# A nanobody against a Bradyrhizobium DUF4262 protein

The starting design was a 120-residue nanobody (VHH) set against a largely helical face of a DUF4262 domain-containing protein from Bradyrhizobium. All structures and binding effects here were computed, and only experiment could confirm them.

Target sequence: MFRDFEWPIAQEEADEALLRNIRERGCHILTGGGDNENPPYAFSVGLALNYAQAEIIVFGMAPLQAARAIDTVCSRATFGKKFIDGDISSDVIPGRKACFVEVPVEFYEKYLGAALWFYQNWPEPFPCLQLVWSDSEGRFPWEAGFDPALRKDQPILRGVS

Starting binder, numbered sequentially rather than by an antibody scheme: EVQLVESGGGLVQPGGSLRLSCTTSTSISSLFSVGWYRQAPGKQRELVASIFVNGNKYYADSMKGRFTISRDNARNTVFLEMNNLTTEDTAVYYCNALERLPGLGFTRYWGQGTQVTVSS

Here is the predicted structure of the unmutated complex.
């Protein structure tokens, strides 16, 4: 745990809720997107502090489903599991394979504003992984034969340049 | 409403250096971050560097070691020093600021951009 980390001071109720969840539940989960510019997404704040686990962002899932996937990652981290770039899991998202993919820091301002706020006194950029889910045939978006109907649901941030 | 004004762009030879400036219409300390994005023809806009209210700096990996972001709070100005420029650095460079909103939200402001051209 980073001993010298100074938590930001809450200025309003949403800040308080985020800080409380990080302290009491291990992380806070936020949602965004679902507009003309971005598919729906959800992300965590607090995993890096509490468990040395990269924060998680996931695109193209319903909010409850996304929260359950992130909660599963959080639960595994409490028992010492660390997911890193390139890891594949079949039990984080029921019925699908998932791949953890490093998120380049240049995407943090677009998607991860609340995490940037929370970690503002962190001496390095906090780590983040995108949770990429497979189609029904177990293929990821970068693989031949991936279901083209699902491609727009999850931009692959590492491959966007 | 925050206005951002860039200056310092221009034509430079490969290996050369430029210093970009961004002056903000409000105090830099009231903004969550101020930084620089760039967009080359046919490419998506990408982060170059940001400096946060607490002084922390983020750089895109390809910019580390060559570009330096800094600020002068008294003059409401953020700088980008670009060294060892190559033709791949040719782009319009935009100043960008984030301001916190209630509900863990943010709003983003953009400058009009300044052209940097690196040509042999």
């Amino acid at each position: 745990m980073f001993r010298d980390f100074e938590w930001p001071i809450a200025q309003e109720e949403a800040d308080e809720a985020l800080l409380r969840n990080i302290r009491e539940r291990g992380c806070h989960i936020l949602t965004g997107g679902g507009d003309n510019e971005n598919p729906p997404y959800a992300f965590s704040v607090g995993l890096a502090l509490n468990y040395a686990q990269a924060e998680i962002i996931v695109f193209g899932m319903a909010p409850l489903q996304a929260a359950r996937a992130i909660d599963t990652v959080c639960s595994r981290a409490t028992f010492g599991k660390k997911f890193i770039d390139g890891d594949i899991s079949s039990d984080v998202i029921p019925g699908r394979k998932a791949c953890f993919v490093e998120v380049p820091v240049e995407f943090y301002e677009k998607y991860l504003g609340a995490a940037l706020w929370f970690y503002q006194n962190w001496p390095e950029p906090f780590p983040c992984l995108q949770l990429v889910w497979s189609d029904s045939e177990g293929r990821f978006p970068w693989e031949a034969g991936f279901d083209p109907a699902l491609r727009k649901d999850q931009p692959i941030l590492r491959g966007v340049s | 409403e925050v206005q951002l004004v860039e200056s310092g762009g221009g034509l430079v030879q490969p290996g050369g250096s430029l210093r970009l400036s961004c002056t903000t219409s409000t105090s830099i300390s009231s903004l969550f971050s101020v930084g620089w994005y760039r967009q080359a023809p046919g490419k998506q806009r990408e982060l170059v560097a940001s400096i946060f209210v607490n002084g922390n700096k983020y750089y895109a990996d390809s910019m580390k070691g060559r570009f330096t972001i800094s600020r002068d709070n008294a003059r409401n100005t953020v700088f980008l020093e670009m060294n060892n420029l190559t033709t791949e650095d040719t782009a319009v460079y935009y100043c960008n600021a984030l301001e916190r909103l209630p509900g863990l939200g943010f709003t983003r402001y953009w400058g009009q951009g300044t052209q940097v051209t690196v040509s042999s």

The binder's CDR1 rested F32 on target L116 and W117, while CDR2 lay along the target's Q120–P125 loop. CDR3 reached the region around target D15. Binder Y37, S50, L98 and R108 converged on target E109. Each design was built on the baseline, the best design so far, and compared with it.

## P102→Y/L104→Y

In CDR3, P102 grazed target E12, and L104 packed against target A14, D15, L18 and L30. Introducing both tyrosines was predicted to lower binding sharply. No reliable pose emerged. The larger rings may have crowded the site, but neither edit was isolated.

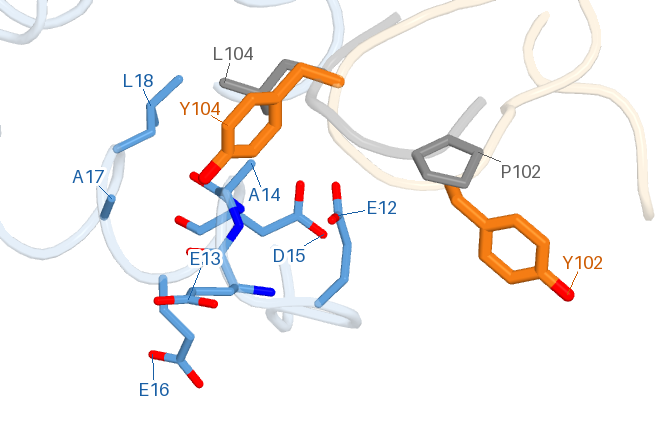
Binder P102→Y/L104→Y laid onto the baseline pose near target E12–L18, with old side chains gray, new ones orange and target residues blue. Here and below, any dashes link polar atoms that lie close in one sampled model; the text goes by what most predictions agree on, which may be fewer bonds.

## F32→V/L104→Y/R108→H

Binder F32 covered target L116 and W117, L104 sat against the patch around target L18, and R108 in CDR3 formed a salt bridge with target E109. Introducing these edits greatly lowered the computed affinity. The binder's placement became uncertain. With three contact points altered, no single cause could be assigned, although both designs carrying Y104 had now fared badly.

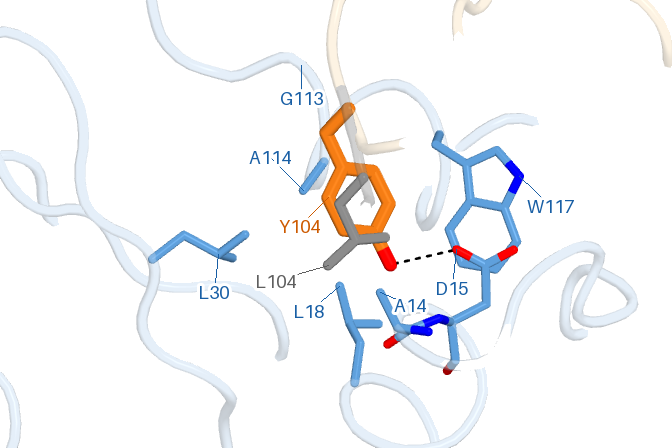
Binder L104→Y among target A14, D15, L18, L30 and W117.

## Y58→E

Y58 in CDR2 packed against target V105, L116 and P125. If glutamate took its place, binding was expected to weaken severely. The model found no dependable pose. This nonpolar patch probably needed a broad ring and offered little to compensate for burying a charge.

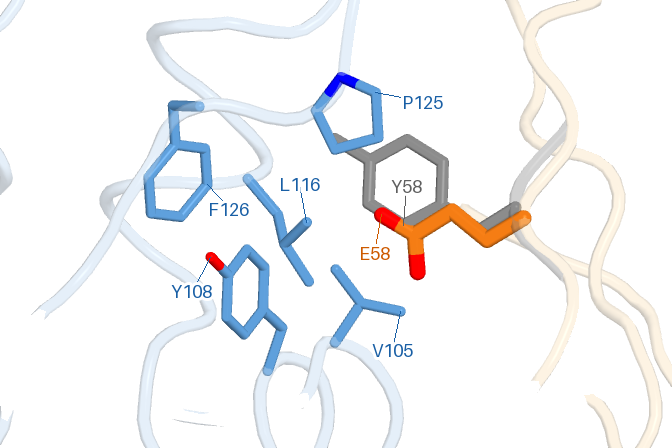
Binder Y58→E beside target V105, L116, P125 and F126.

## N96→R

N96, at the base of CDR3, only brushed target E109. Under N96→R, the predicted affinity hardly moved, and the baseline stayed. R96 formed a salt bridge with target E109 while binder R108 lost its own, so one ion pair apparently just replaced another. Binder L104 also picked up target A114.

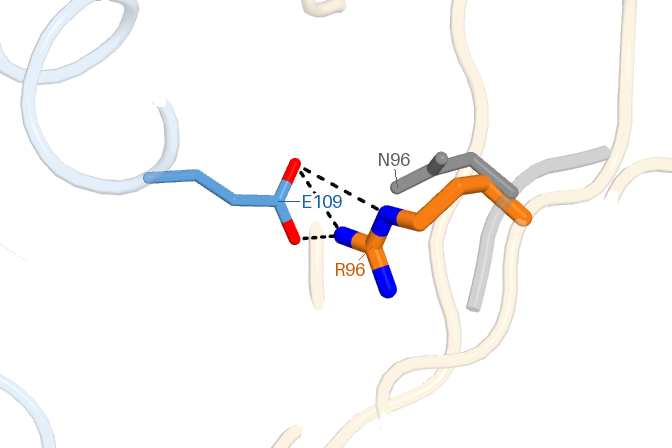
Binder N96→R beside target E109.

## R108→G

Binder R108 packed on target E109, paired with its charge and hydrogen-bonded to its backbone. What glycine did, in the prediction, was reduce binding drastically. No trustworthy pose remained. Deleting the side chain plausibly removed cover from target E109 and loosened CDR3.

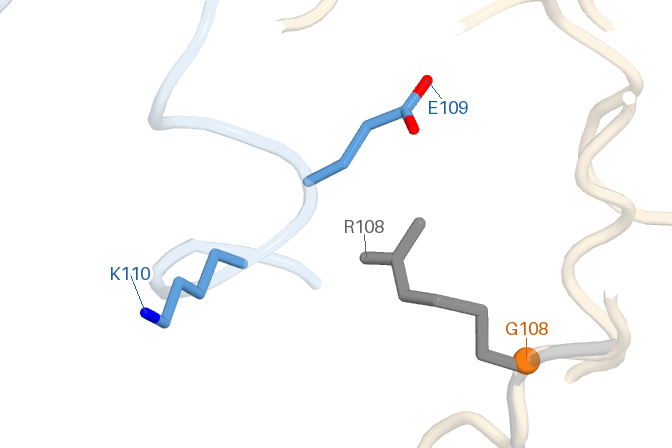
Binder R108→G laid onto the baseline pose near target E109 and K110.

## S33→R/N54→Y/Y59→F

S33 in CDR1 and Y59 in CDR2 lightly touched target E109 and V105, respectively. N54 in CDR2 hydrogen-bonded to target N121 and the backbone of Q120. The combination was computed to be strongly unfavorable for binding. The complex could not be modelled with confidence. A bulky ring may have disrupted the close polar fit at binder position 54, though the other edits could also have been responsible.

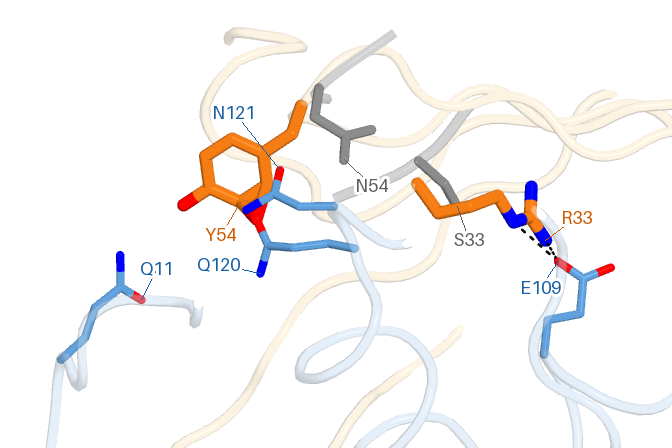
Binder S33→R and N54→Y with target Q11, E109, Q120 and N121.

## N54→H/R100→M

Binder N54 held target Q120 and N121, while R100 in CDR3 paired with target D15 and lay on W117. Introducing histidine and methionine was predicted to lower binding steeply. No pose was convincing. Methionine could not supply the salt bridge, and histidine put another ring at position 54; either might have mattered.

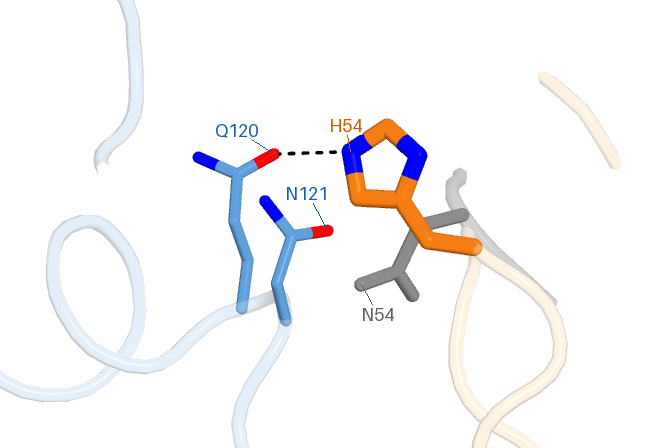
Binder N54→H next to target Q120 and N121.

## F52→R/R100→N/R108→N

F52 in CDR2 packed on target L116, and binder R100 and R108 paired with target D15 and E109. Introducing these replacements cut the modelled affinity heavily. The binding mode was left unresolved. Placing a charge beside a leucine while shortening two contacting side chains was probably costly, but the effects could not be separated.

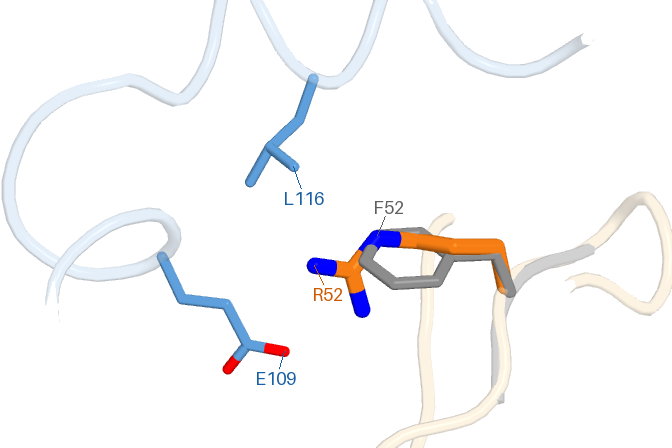
Binder F52→R laid onto the baseline pose near target E109 and L116.

## R108→Y

Binder R108 lay along target E109, making both polar and packing contacts. If tyrosine was introduced, binding was expected to become much weaker. Again the pose was unreliable. Bulk alone evidently did not suffice, and a rigid ring may have fitted less well than a flexible aliphatic chain.

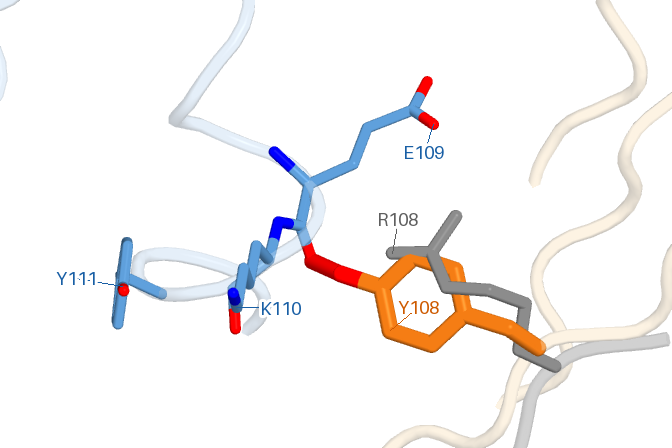
Binder R108→Y near target E109, K110 and Y111.

## Y58→W

Binder Y58 rested on target V105, L116 and P125. Under Y58→W, the predicted affinity moved upward, and this design became the baseline.

W58 packed against target L116, E124, P125 and F126 and hydrogen-bonded to the backbone of W122. Tryptophan's wider ring and NH donor likely suited a nonpolar patch edged by exposed backbone, consistent with glutamate's poor showing.

Contacts shifted elsewhere too. Binder F32 gained target Q120, Y37 gained E106, and framework Q44 bonded to the backbone of target L157. Binder Y37 and S50 lost their hydrogen bonds to target E109, and binder L47 left target E106.

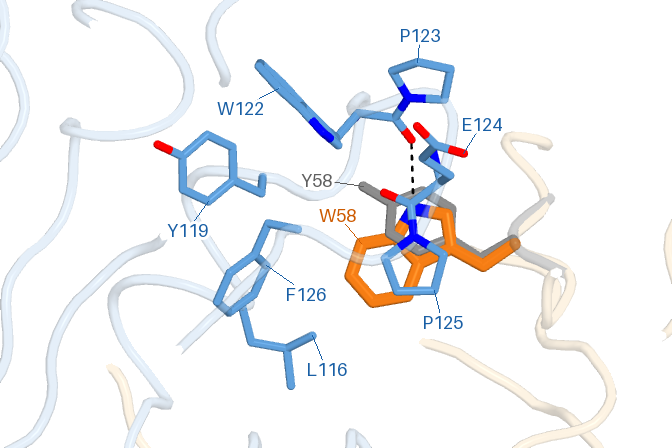
Binder Y58→W, with the old binder laid onto the new pose, beside target L116, Y119 and W122–F126.

## G105→Q/R108→L

In CDR3, G105 had no lasting target contact. Binder R108 now hydrogen-bonded to the backbone of target E106 while still packing and pairing with E109. What the two edits did was boost predicted binding, and both joined W58 in the baseline.

Binder Q105 made no stable contact either. L108 kept the packing on target E109, and binder Y37 packed there too, regaining its hydrogen bond. The salt bridge was thus dispensable in this setting. Leucine may have provided aliphatic cover that glycine, asparagine and the rings could not, but those were tried before W58, and Q105 may have contributed.

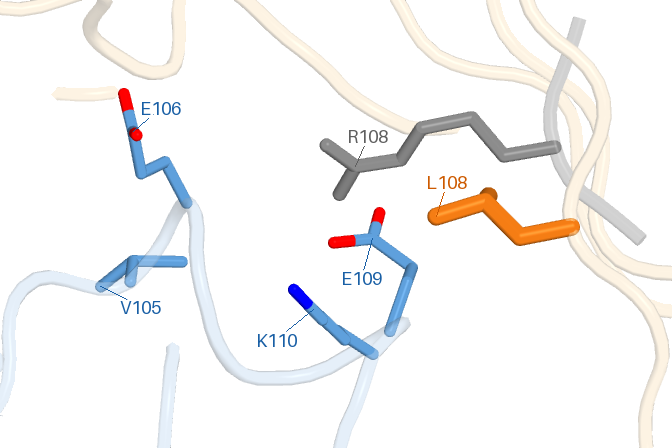
Binder R108→L near target V105, E106, E109 and K110.

## K57→I

K57 in CDR2 made only glancing contact with target P123. The edit was computed to be about neutral for binding and was not kept. I57 touched the same proline just as lightly, suggesting that this side chain mattered little.

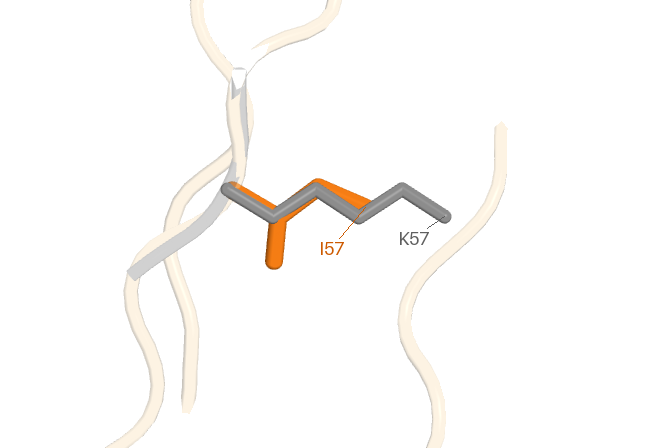
Binder K57→I, with no target residue close enough to draw.

## I28→L

I28 in CDR1 had no persistent contact with the target. Introducing leucine was predicted to leave binding essentially intact, so the baseline stood. L28 also stayed clear of the interface. Binder Q44 gained a hydrogen bond to the backbone of target V160, with no evident benefit.

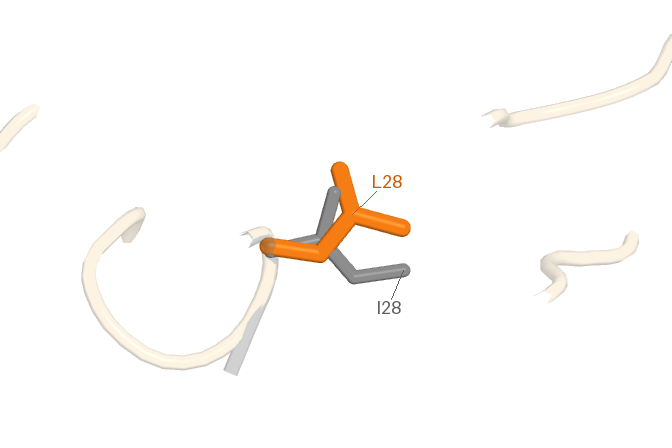
Binder I28→L, with no target residue near enough to show.

## N54→T/K57→I/L104→P

Binder N54 hydrogen-bonded to target N121, and K57 skimmed P123. Binder L104 packed on target A14, D15, L18, A114 and W117, with a backbone hydrogen bond to E12. Introducing the three edits raised the computed affinity, and all entered the baseline.

Binder T54 kept the bond to target N121 and added packing on Q120 and N121, perhaps fitting where rings had not. I57 remained marginal, and P104 packed only on target E12. Binder R45 gained a salt bridge with target E106 and binder F106 reached A114, while binder R100 lost a salt bridge with target E12.

Proline may have stiffened CDR3, but the contacts did not explain why losing leucine's packing was tolerated. K57→I had been neutral alone, pointing toward the other two edits without distinguishing them.

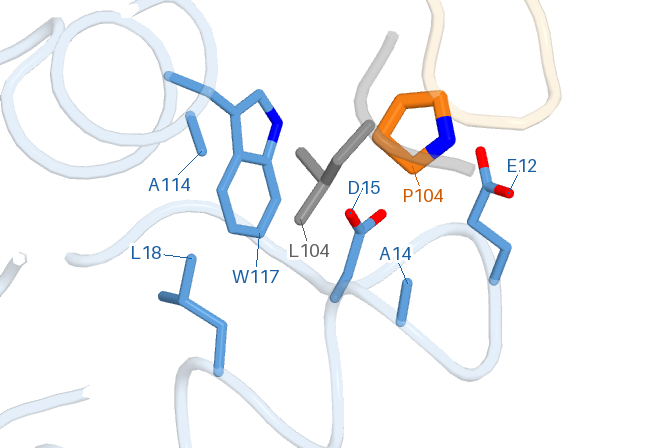
Binder L104→P with target E12, A14, D15, L18, A114 and W117.

## P102→S/F106→L

In CDR3, P102 grazed target E12, and F106 lay on target G113 and A114. If serine and leucine replaced them, binding was expected to weaken, and the baseline was retained.

Binder S102 had no consistent contact, and L106 packed on target G113 and L116. Binder P104 moved from target E12 to L30 and made a backbone hydrogen bond with A114, while binder R45 lost its salt bridge. A flat ring may have better suited the small target residues, or removing proline may have loosened the loop.

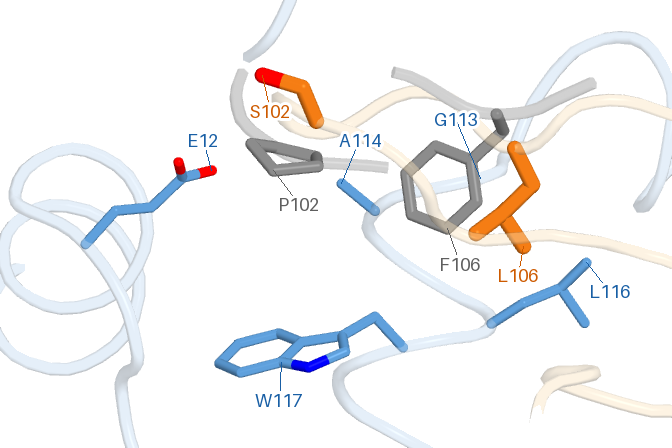
Binder P102→S/F106→L near target E12, G113, A114, L116 and W117.

## The resulting design

The best design carried N54→T/K57→I/Y58→W/L104→P/G105→Q/R108→L. It had a confidently modelled interface and was predicted to bind far better than the start.

Final binder: EVQLVESGGGLVQPGGSLRLSCTTSTSISSLFSVGWYRQAPGKQRELVASIFVTGNIWYADSMKGRFTISRDNARNTVFLEMNNLTTEDTAVYYCNALERLPGPQFTLYWGQGTQVTVSS

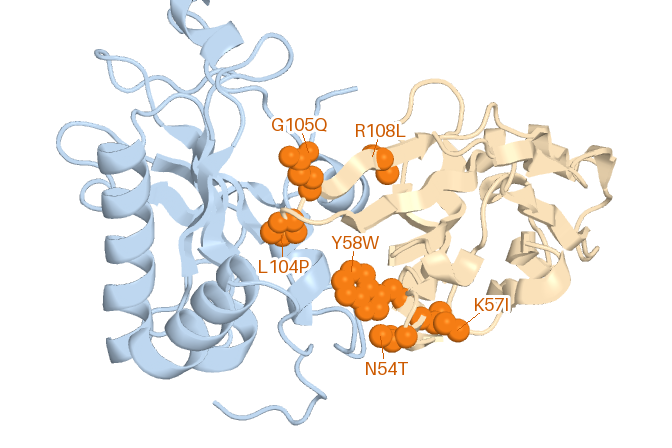
The final complex, with the target pale blue, the binder pale orange and the changed side chains as orange spheres.

## What this target wants

The predictions favored aromatic cover for the target's nonpolar surface. The clearest case was tryptophan at binder position 58, against target L116, Y119 and E124–F126. Binder F32 on target L116 and W117, and F106 on target G113 and A114, were also retained, though altered only in combinations.

At target Q120 and N121, the preferred design used compact polar side chains, T54 and N56, alongside F52. Binder Y37, N96, L98 and L108 surrounded target E109 with hydrogen bonds and packing, while binder R100 and R45 paired with target D15 and E106. Binder position 104 accepted proline, and positions 28 and 57 were indifferent to the swaps tried.

The predictions argued against glutamate at binder position 58 and glycine or tyrosine at 108, and an added arginine at 96 brought no gain. Less certainly, because the evidence came from combined edits, they discouraged rings at 54, tyrosine at 104, and giving up F52, R100 or P102.